The most distinctive residue of this site was the phenylalanine at the very end of the target chain, an aromatic ring on a loop beside a hydrophobic stretch of strands. The target was the PRC barrel domain of ribosome maturation factor RimM from Yersinia pestis bv. Antiqua, and the binder was a helical minibinder of 88 residues.

Target sequence: EDDYYWKDLMGCQVVTTTGYELGKIIDMMETGSNDVMVVKANLKDAFGMKERLVPFLHGQVIKKVDLTAQRVEVDWDPGF

Starting binder: SEEERARNKLRLLVFFMGIALEAASSQAQFDSISEFFRALLNDPELSFDEIVDRFIEYVRDNFSDETARDVFRKMEVALEAFYEDINQ

Co-folded model of the target and the binder:
């Protein structure tokens, strides 16, 4: 169920609704309530981040998941 | 370790933010929650207990009583599991 979905998410590019590329998904974390994506930031990230933790909340945060294109669109602050 | 403690604080912050964002009913509330958690993230001296106290205060000040009760219920369940996990 959710396990095969996590496998499909690995390596997806994560892009904000404003067009900023946050990085690639390298792991998922369980928190007892929501899952959290571990996103490895691109080299020379404009915000100096090495990685980001983004909650996997459909609607509020996760706006689009396109597994064919290997892209996930999020409403998330790149400086977070 | 110090690295493990820092990661656990980040996990706690993101977990609380997820609970609050799930309860948000408007873009303005979503933005308010994001600003609150950014402030906590930028304060490296906060302990787990201080993070919990700040979150409780924020929820009481910014959500209806009914919504706050639901948020606190989710928070308590997760905190119990979280503290048990880090004490292993």
């Amino acid at each position: 169920e959710d396990d095969y979905y996590w496998k499909d998410l690995m390596g997806c590019q994560v892009v904000t609704t404003t067009g900023y590329e946050l990085g690639k998904i390298i792991d998922m974390m369980e928190t007892g309530s929501n899952d959290v994506m571990v996103v490895k930031a691109n080299l020379k990230d404009a915000f100096g981040m090495k990685e980001r933790l983004v909650p996997f909340l459909h609607g509020q945060v996760i706006k689009k998941v396109d597994l064919t294109a290997q892209r996930v669109e999020v409403d998330w602050d790149p400086g977070f | 370790s110090e690295e493990e403690r820092a990661r656990n604080k980040l996990r706690l912050l993101v977990f609380f933010m997820g609970i609050a964002l799930e309860a948000a009913s408007s873009q303005a509330q979503f933005d308010s929650i994001s600003e609150f958690f950014r402030a906590l993230l930028n304060d490296p001296e906060l302990s787990f207990d201080e993070i919990v106290d700040r979150f409780i205060e924020y929820v009481r000040d910014n959500f209806s009583d009914e919504t706050a009760r639901d948020v606190f219920r989710k928070m308590e369940v997760a905190l119990e599991a979280f503290y048990e996990d880090i004490n292993q």

Every structure here, and every gain, loss or tie, was computed rather than measured. Each trial made one replacement in the baseline, meaning the best design up to that point.

## Trial 1: p.Leu21Glu

Binder Leu21, in helix 1, lightly brushed the target's Leu57, Gln60, Val61 and Trp76. Relative to the baseline, p.Leu21Glu was predicted to bind worse. The variant could not be placed reliably on the target, so its contacts were unknown. A carboxylate may have been costly in these largely hydrophobic surroundings, and Leu21 stayed.

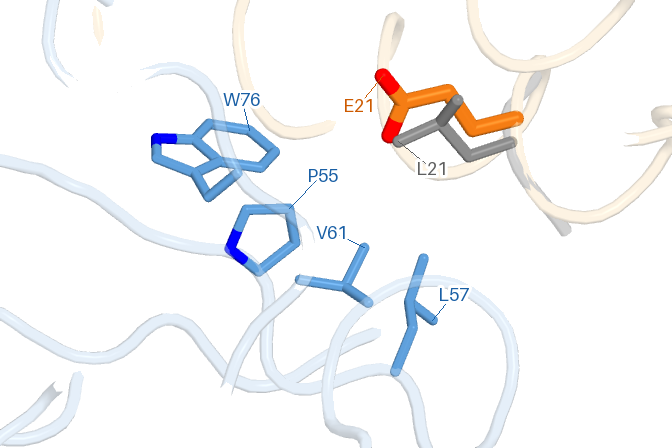
The p.Leu21Glu variant laid onto the earlier design's pose, with the old side chain gray, the new one orange, and target Pro55, Leu57, Val61 and Trp76 blue. In every panel, a dashed line is a polar contact in that particular model; the text follows the consensus of the predictions, so the two can differ.

## Trial 2: p.Leu41Lys

Leu41, in the binder's helix 2, rested against target Phe80. Predicted binding after p.Leu41Lys was far better than that of the baseline, and the replacement was carried forward.

The lysine kept the Phe80 contact and added a hydrogen bond to the backbone of target Gly79. It probably suited this spot because its hydrocarbon stem could lie along the ring while its amino group reached the backbone. The acidic character of this end of the target may also have favored a positive charge.

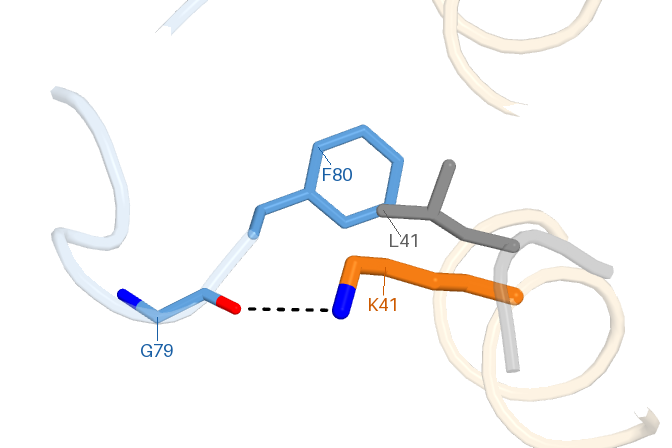
Binder p.Leu41Lys beside target Gly79 and Phe80.

## Trial 3: p.Lys41Ala

The binder's new Lys41 touched target Phe80 and hydrogen-bonded to the Gly79 backbone. With p.Lys41Ala in place, the binder was expected to hold the target far more loosely. Alanine still reached Phe80 but made no hydrogen bond, which suggested that touching the ring was not enough. Lys41 was retained.

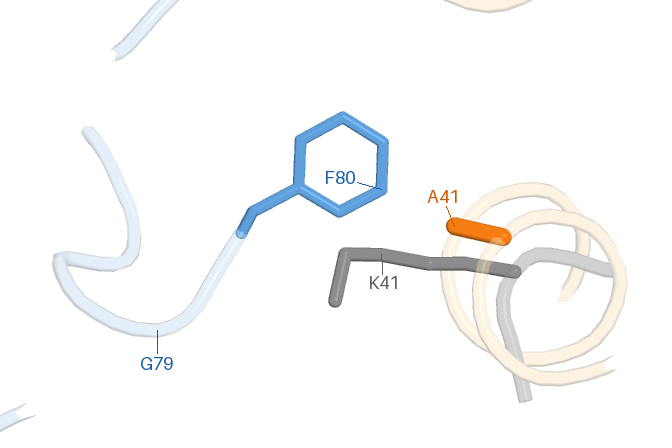
Binder p.Lys41Ala with target Gly79 and Phe80.

## Trial 4: p.Arg11Tyr

Binder Arg11, in helix 1, lay across the target's strand residues Met29 and Leu53. With p.Arg11Tyr, computed affinity was roughly maintained, and the baseline stood. Tyrosine covered the same pair, while binder Leu10 picked up a contact with Leu53. An aromatic ring and an arginine stem apparently served about equally well as cover for this nonpolar patch.

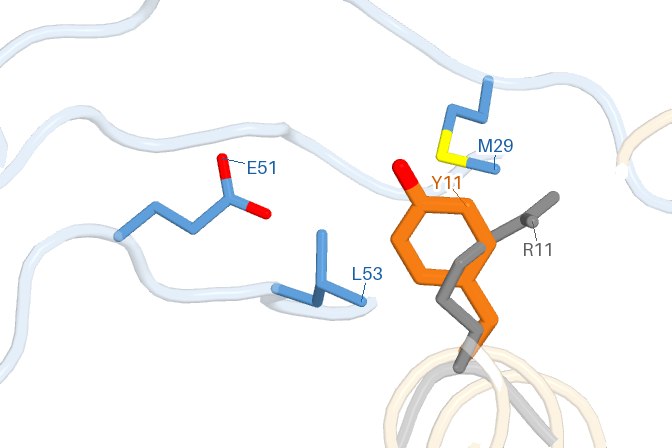
Binder p.Arg11Tyr near target Met29, Glu51 and Leu53.

## Trial 5: p.Arg69Ala

Arg69, in the binder's helix 4, had no persistent contact with the target. In the p.Arg69Ala variant, modelled recognition of the target was essentially intact. Alanine found no lasting partner either, as one would expect for a position outside the interface. The replacement was not kept.

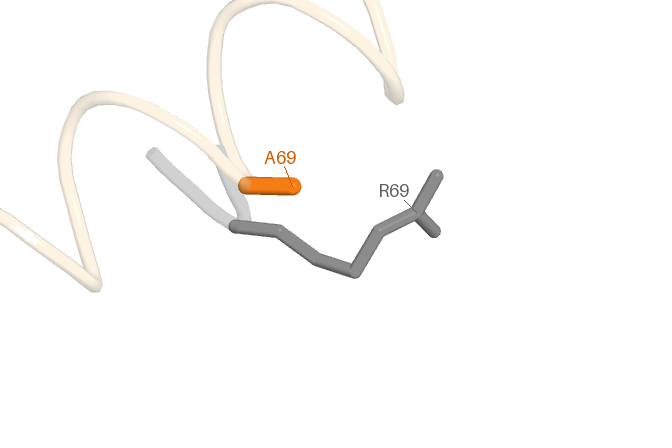
Binder p.Arg69Ala, with no target residue close enough to be drawn.

## Trial 6: p.Arg7His

Binder Arg7, early in helix 1, only grazed target Glu51. In terms of predicted binding, p.Arg7His was neither a gain nor a loss. Histidine was similarly peripheral, so the opposite charges of Arg7 and Glu51 had probably contributed little. Elsewhere, binder Leu10 and Ile19 gained contacts with target Leu53 and Ser33, respectively, without evident benefit. Arg7 remained.

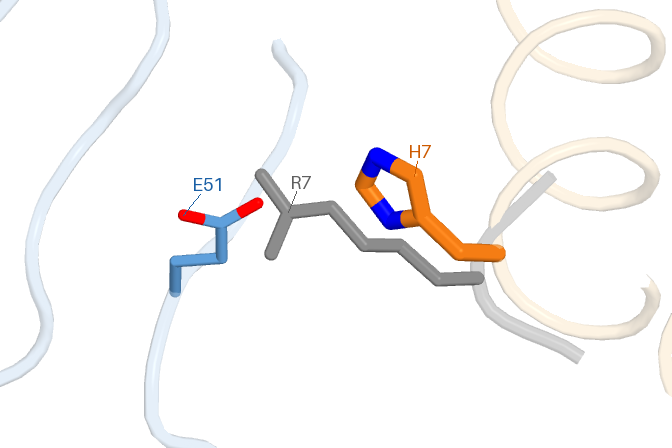
Binder p.Arg7His next to target Glu51.

## Trial 7: p.Ala81Lys

Binder Ala81 sat in helix 4 without a regular partner on the target. Relative to the baseline, p.Ala81Lys was predicted to bind better, and it joined Lys41 in the new baseline.

The longer side chain reached the target's loop residues Glu30 and Thr31. The likely benefit was added contact surface where alanine had fallen short. Attraction to the acidic Glu30 could have helped, although no salt bridge appeared.

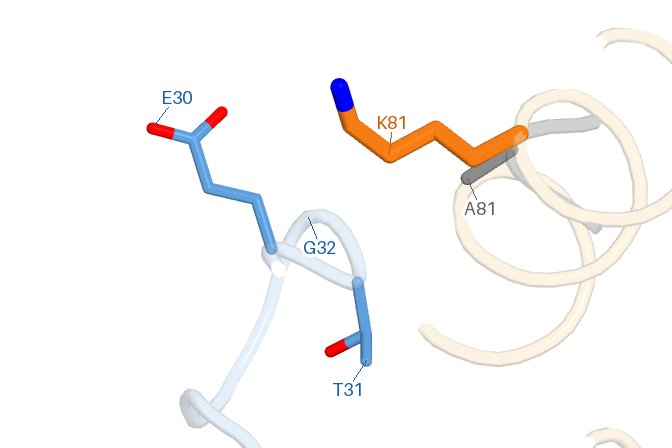
Binder p.Ala81Lys alongside target Glu30, Thr31 and Gly32.

## Trial 8: p.Gly18Lys

Gly18, in the binder's helix 1, made a hydrogen bond from its backbone to target Asn34. Computed binding after p.Gly18Lys was far worse than that of the baseline, so glycine stayed.

The lysine hydrogen-bonded to target Thr31 and the Asn34 backbone, and pressed against Asn34, Pro55 and Leu57. However, binder Val14 lost target Phe80, and binder Val77 lost target Gly32. A long, charged side chain had probably wedged into a closely fitting spot and disturbed the surrounding interface. More contacts at one residue did not make a better design.

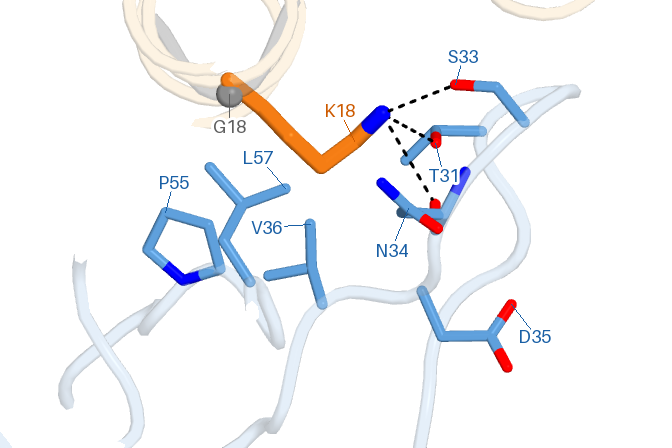
Binder p.Gly18Lys among target Thr31, Ser33, Asn34, Asp35, Val36, Pro55 and Leu57.

## Trial 9: p.Lys41Glu

This replacement reversed the charge of binder Lys41, the partner of target Gly79 and Phe80. Once p.Lys41Glu was introduced, the binder was predicted to grip the target far more loosely. Glutamate kept the ring contact, but its carboxylate could not donate a hydrogen bond to Gly79. Repulsion from the target's acidic tail may have added to the cost. The baseline kept its lysine.

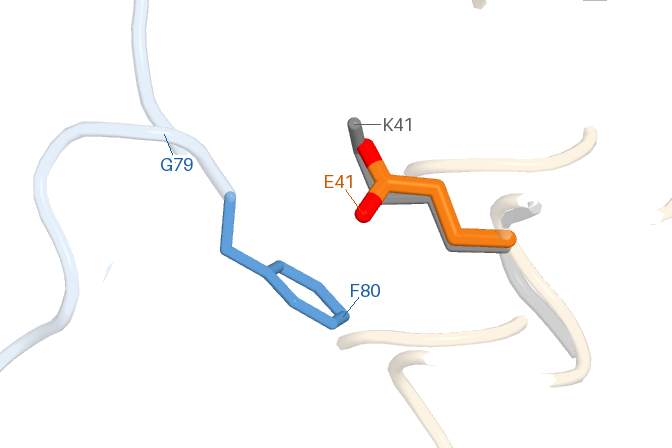
Binder p.Lys41Glu facing target Gly79 and Phe80.

## Trial 10: p.Gly18Ser

Binder Gly18, with its backbone hydrogen bond to target Asn34, was next changed to serine. Predicted affinity with p.Gly18Ser held about steady, and the baseline was unchanged.

Serine met target Pro55 in place of the Asn34 bond, and binder Val14 again lost target Phe80. The position thus seemed to have room for a small side chain. The result also implied that losing the Val14 contact could not by itself explain the large penalty for lysine here.

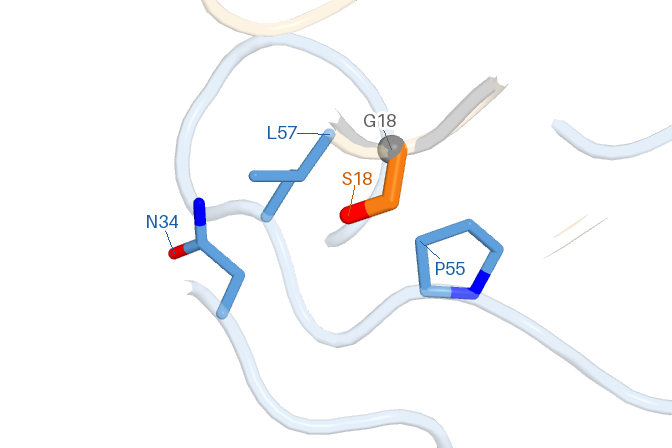
Binder p.Gly18Ser with target Asn34, Pro55 and Leu57.

## Trial 11: p.Arg38Lys

Binder Arg38, in helix 2, formed a salt bridge with target Asp77. In the p.Arg38Lys variant, computed recognition of the target was about as good as before. Lysine only skimmed Asp77 and Phe80, and binder Val14 lost its Phe80 contact. The salt bridge may have been worth little, as is common for ion pairs exposed to water, or a nearby positive charge may have sufficed. Arg38 was left in place.

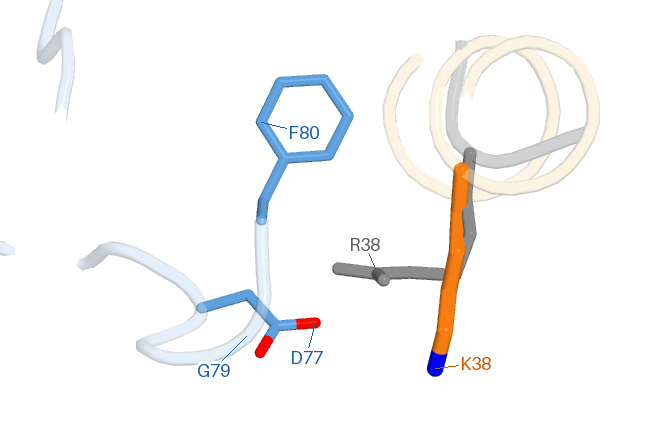
Binder p.Arg38Lys near target Asp77, Gly79 and Phe80.

## Trial 12: p.Phe37Met

Phe37, also in the binder's helix 2, leaned on target Phe80. For modelled binding, p.Phe37Met was neither a step forward nor a step back. Methionine preserved the contact, suggesting that a sizeable hydrophobic side chain could do the job without being aromatic. The baseline kept Phe37.

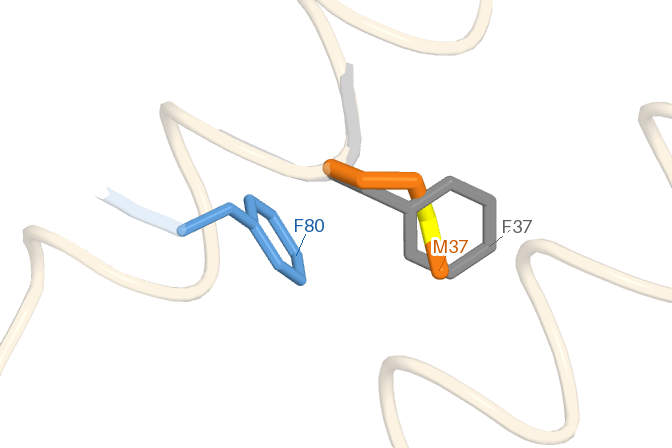
Binder p.Phe37Met beside target Phe80.

## Trial 13: p.Lys41Tyr

Here an aromatic residue replaced binder Lys41, which lay against target Phe80 and bonded to the Gly79 backbone. Relative to the baseline, p.Lys41Tyr was expected to bind far worse, and it was set aside.

Tyrosine touched Phe80, but its hydroxyl did not reproduce the hydrogen bond. Binder Val14 also lost Phe80, and binder Phe15 lost target Met29 and Val36, perhaps because the bulky ring shifted the fit. Leucine, alanine, glutamate and tyrosine had all reached Phe80, so lysine's advantage most plausibly lay in its positively charged, hydrogen-bonding tip.

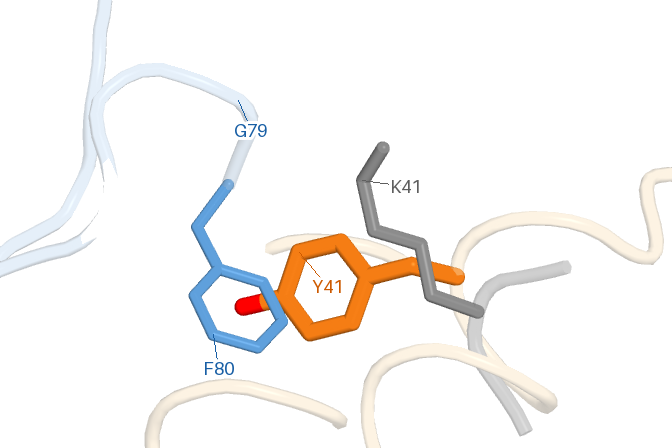
Binder p.Lys41Tyr next to target Gly79 and Phe80.

## Trial 14: p.Ile19Val

Binder Ile19, in helix 1, made only glancing contact with target Ser33 and Asn34. Predicted binding after p.Ile19Val was on par with that of the baseline. Valine brushed the same loop residues, so the carbon it lacked had probably been doing little. Ile19 stayed.

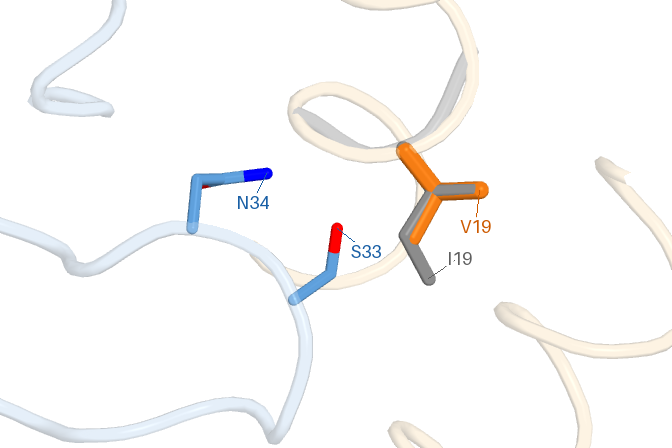
Binder p.Ile19Val near target Ser33 and Asn34.

## Trial 15: p.Ala24Leu

Ala24, in the binder's loop after helix 1, hydrogen-bonded through its backbone to target Gln60. Carrying p.Ala24Leu, the binder was modelled to hold the target much as before. Leucine lay against Gln60 instead of bonding to it, while binder Phe30 lost its own Gln60 contact. This looked like an even exchange around one target residue, and it was not carried forward.

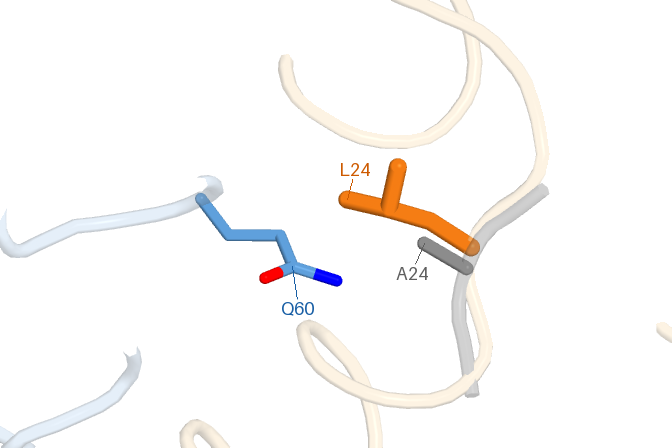
Binder p.Ala24Leu with target Gln60.

## Trial 16: p.Phe15Ile

Binder Phe15, in helix 1, contacted target Met29, Thr31 and Val36. With p.Phe15Ile, computed affinity improved, and this variant became the baseline.

Isoleucine kept only the Thr31 contact, while binder Ile19, one helical turn along, settled against target Ser33. The contacts alone did not explain the gain. One possibility was that a more compact side chain let the helix sit more comfortably against this target loop.

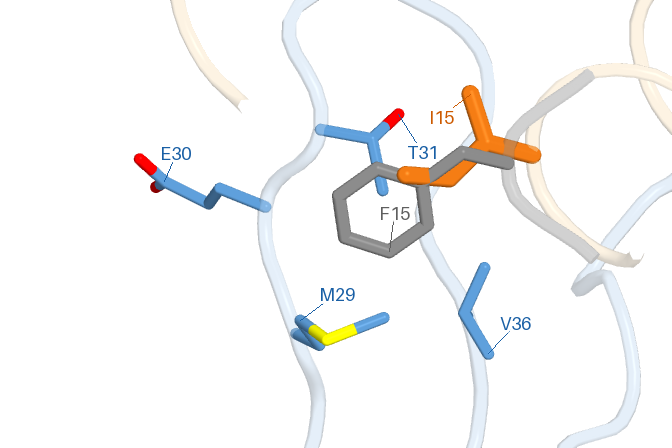
Binder p.Phe15Ile among target Met29, Glu30, Thr31 and Val36.

## Trial 17: p.Phe30Arg

Binder Phe30, in helix 2, rested on target Gln60 and Asp75. In the p.Phe30Arg variant, predicted recognition of the target was essentially unchanged, so Phe30 remained.

Arginine stayed against Gln60, hydrogen-bonded to its side chain and backbone, and formed a salt bridge with Asp75. It also came close to the like charge of target Lys63. That repulsion, together with the cost of stripping water from polar groups, may have cancelled the value of the new bonds.

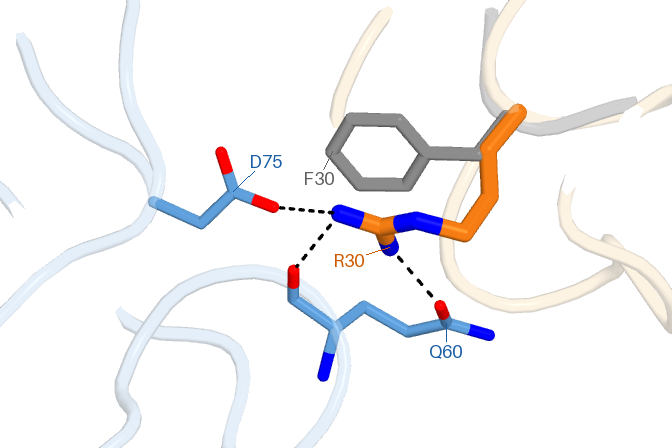
Binder p.Phe30Arg beside target Gln60 and Asp75.

## The resulting design and what the predictions favored

The best design overall combined p.Phe15Ile + p.Leu41Lys + p.Ala81Lys. It was predicted to bind far better than the start, and its interface was modelled with confidence.

Final binder: SEEERARNKLRLLVIFMGIALEAASSQAQFDSISEFFRALKNDPELSFDEIVDRFIEYVRDNFSDETARDVFRKMEVALEKFYEDINQ

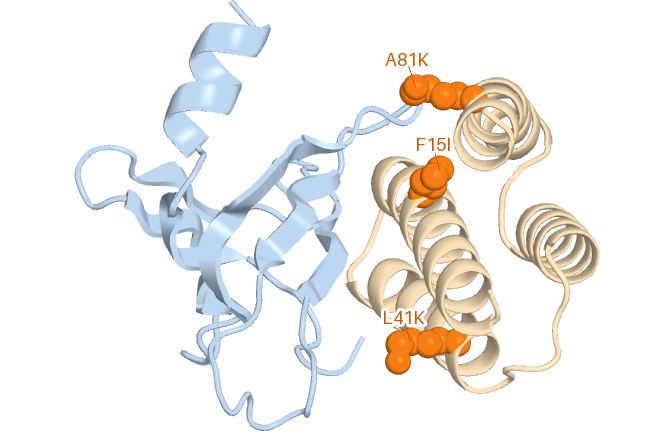
The whole final complex, with the target pale blue, the binder pale orange, and the side chains that differ from the start as orange spheres.

The binder's helix 1 supplied the middle of the interface. Arg11 covered target Met29 and Leu53, Val14 met target Val36, Leu53, Pro55 and Phe80, and Met17 lay against target Trp76 and Phe80. Binder Gly18 and Glu22 hydrogen-bonded to target Asn34, and the backbones of binder Leu21 and Ala24 did so to target Gln60. Val14, Met17 and Glu22 were never varied, so their importance was inferred from contacts alone.

The predictions most strongly favored lysine at binder position 41, beside target Phe80. Its hydrogen bond to Gly79 was not evident in the final model, so charge and reach may have mattered as much as that particular bond. Along the target loop from Glu30 to Asn34, they favored isoleucine over phenylalanine at binder position 15, glycine or serine at 18, and lysine over alanine at 81. Binder position 37 accepted either hydrophobic residue tried, positions 11 and 30 took arginine or an aromatic ring, and position 38 took either arginine or lysine.

The choices to avoid in the binder were glutamate at 21, a long, charged side chain at 18, and giving up the lysine at 41. Overall, the predictions favored a close-fitting, largely hydrophobic helix face on the target's strands, flanked by lysines reaching its C-terminal tail and its Glu30 loop.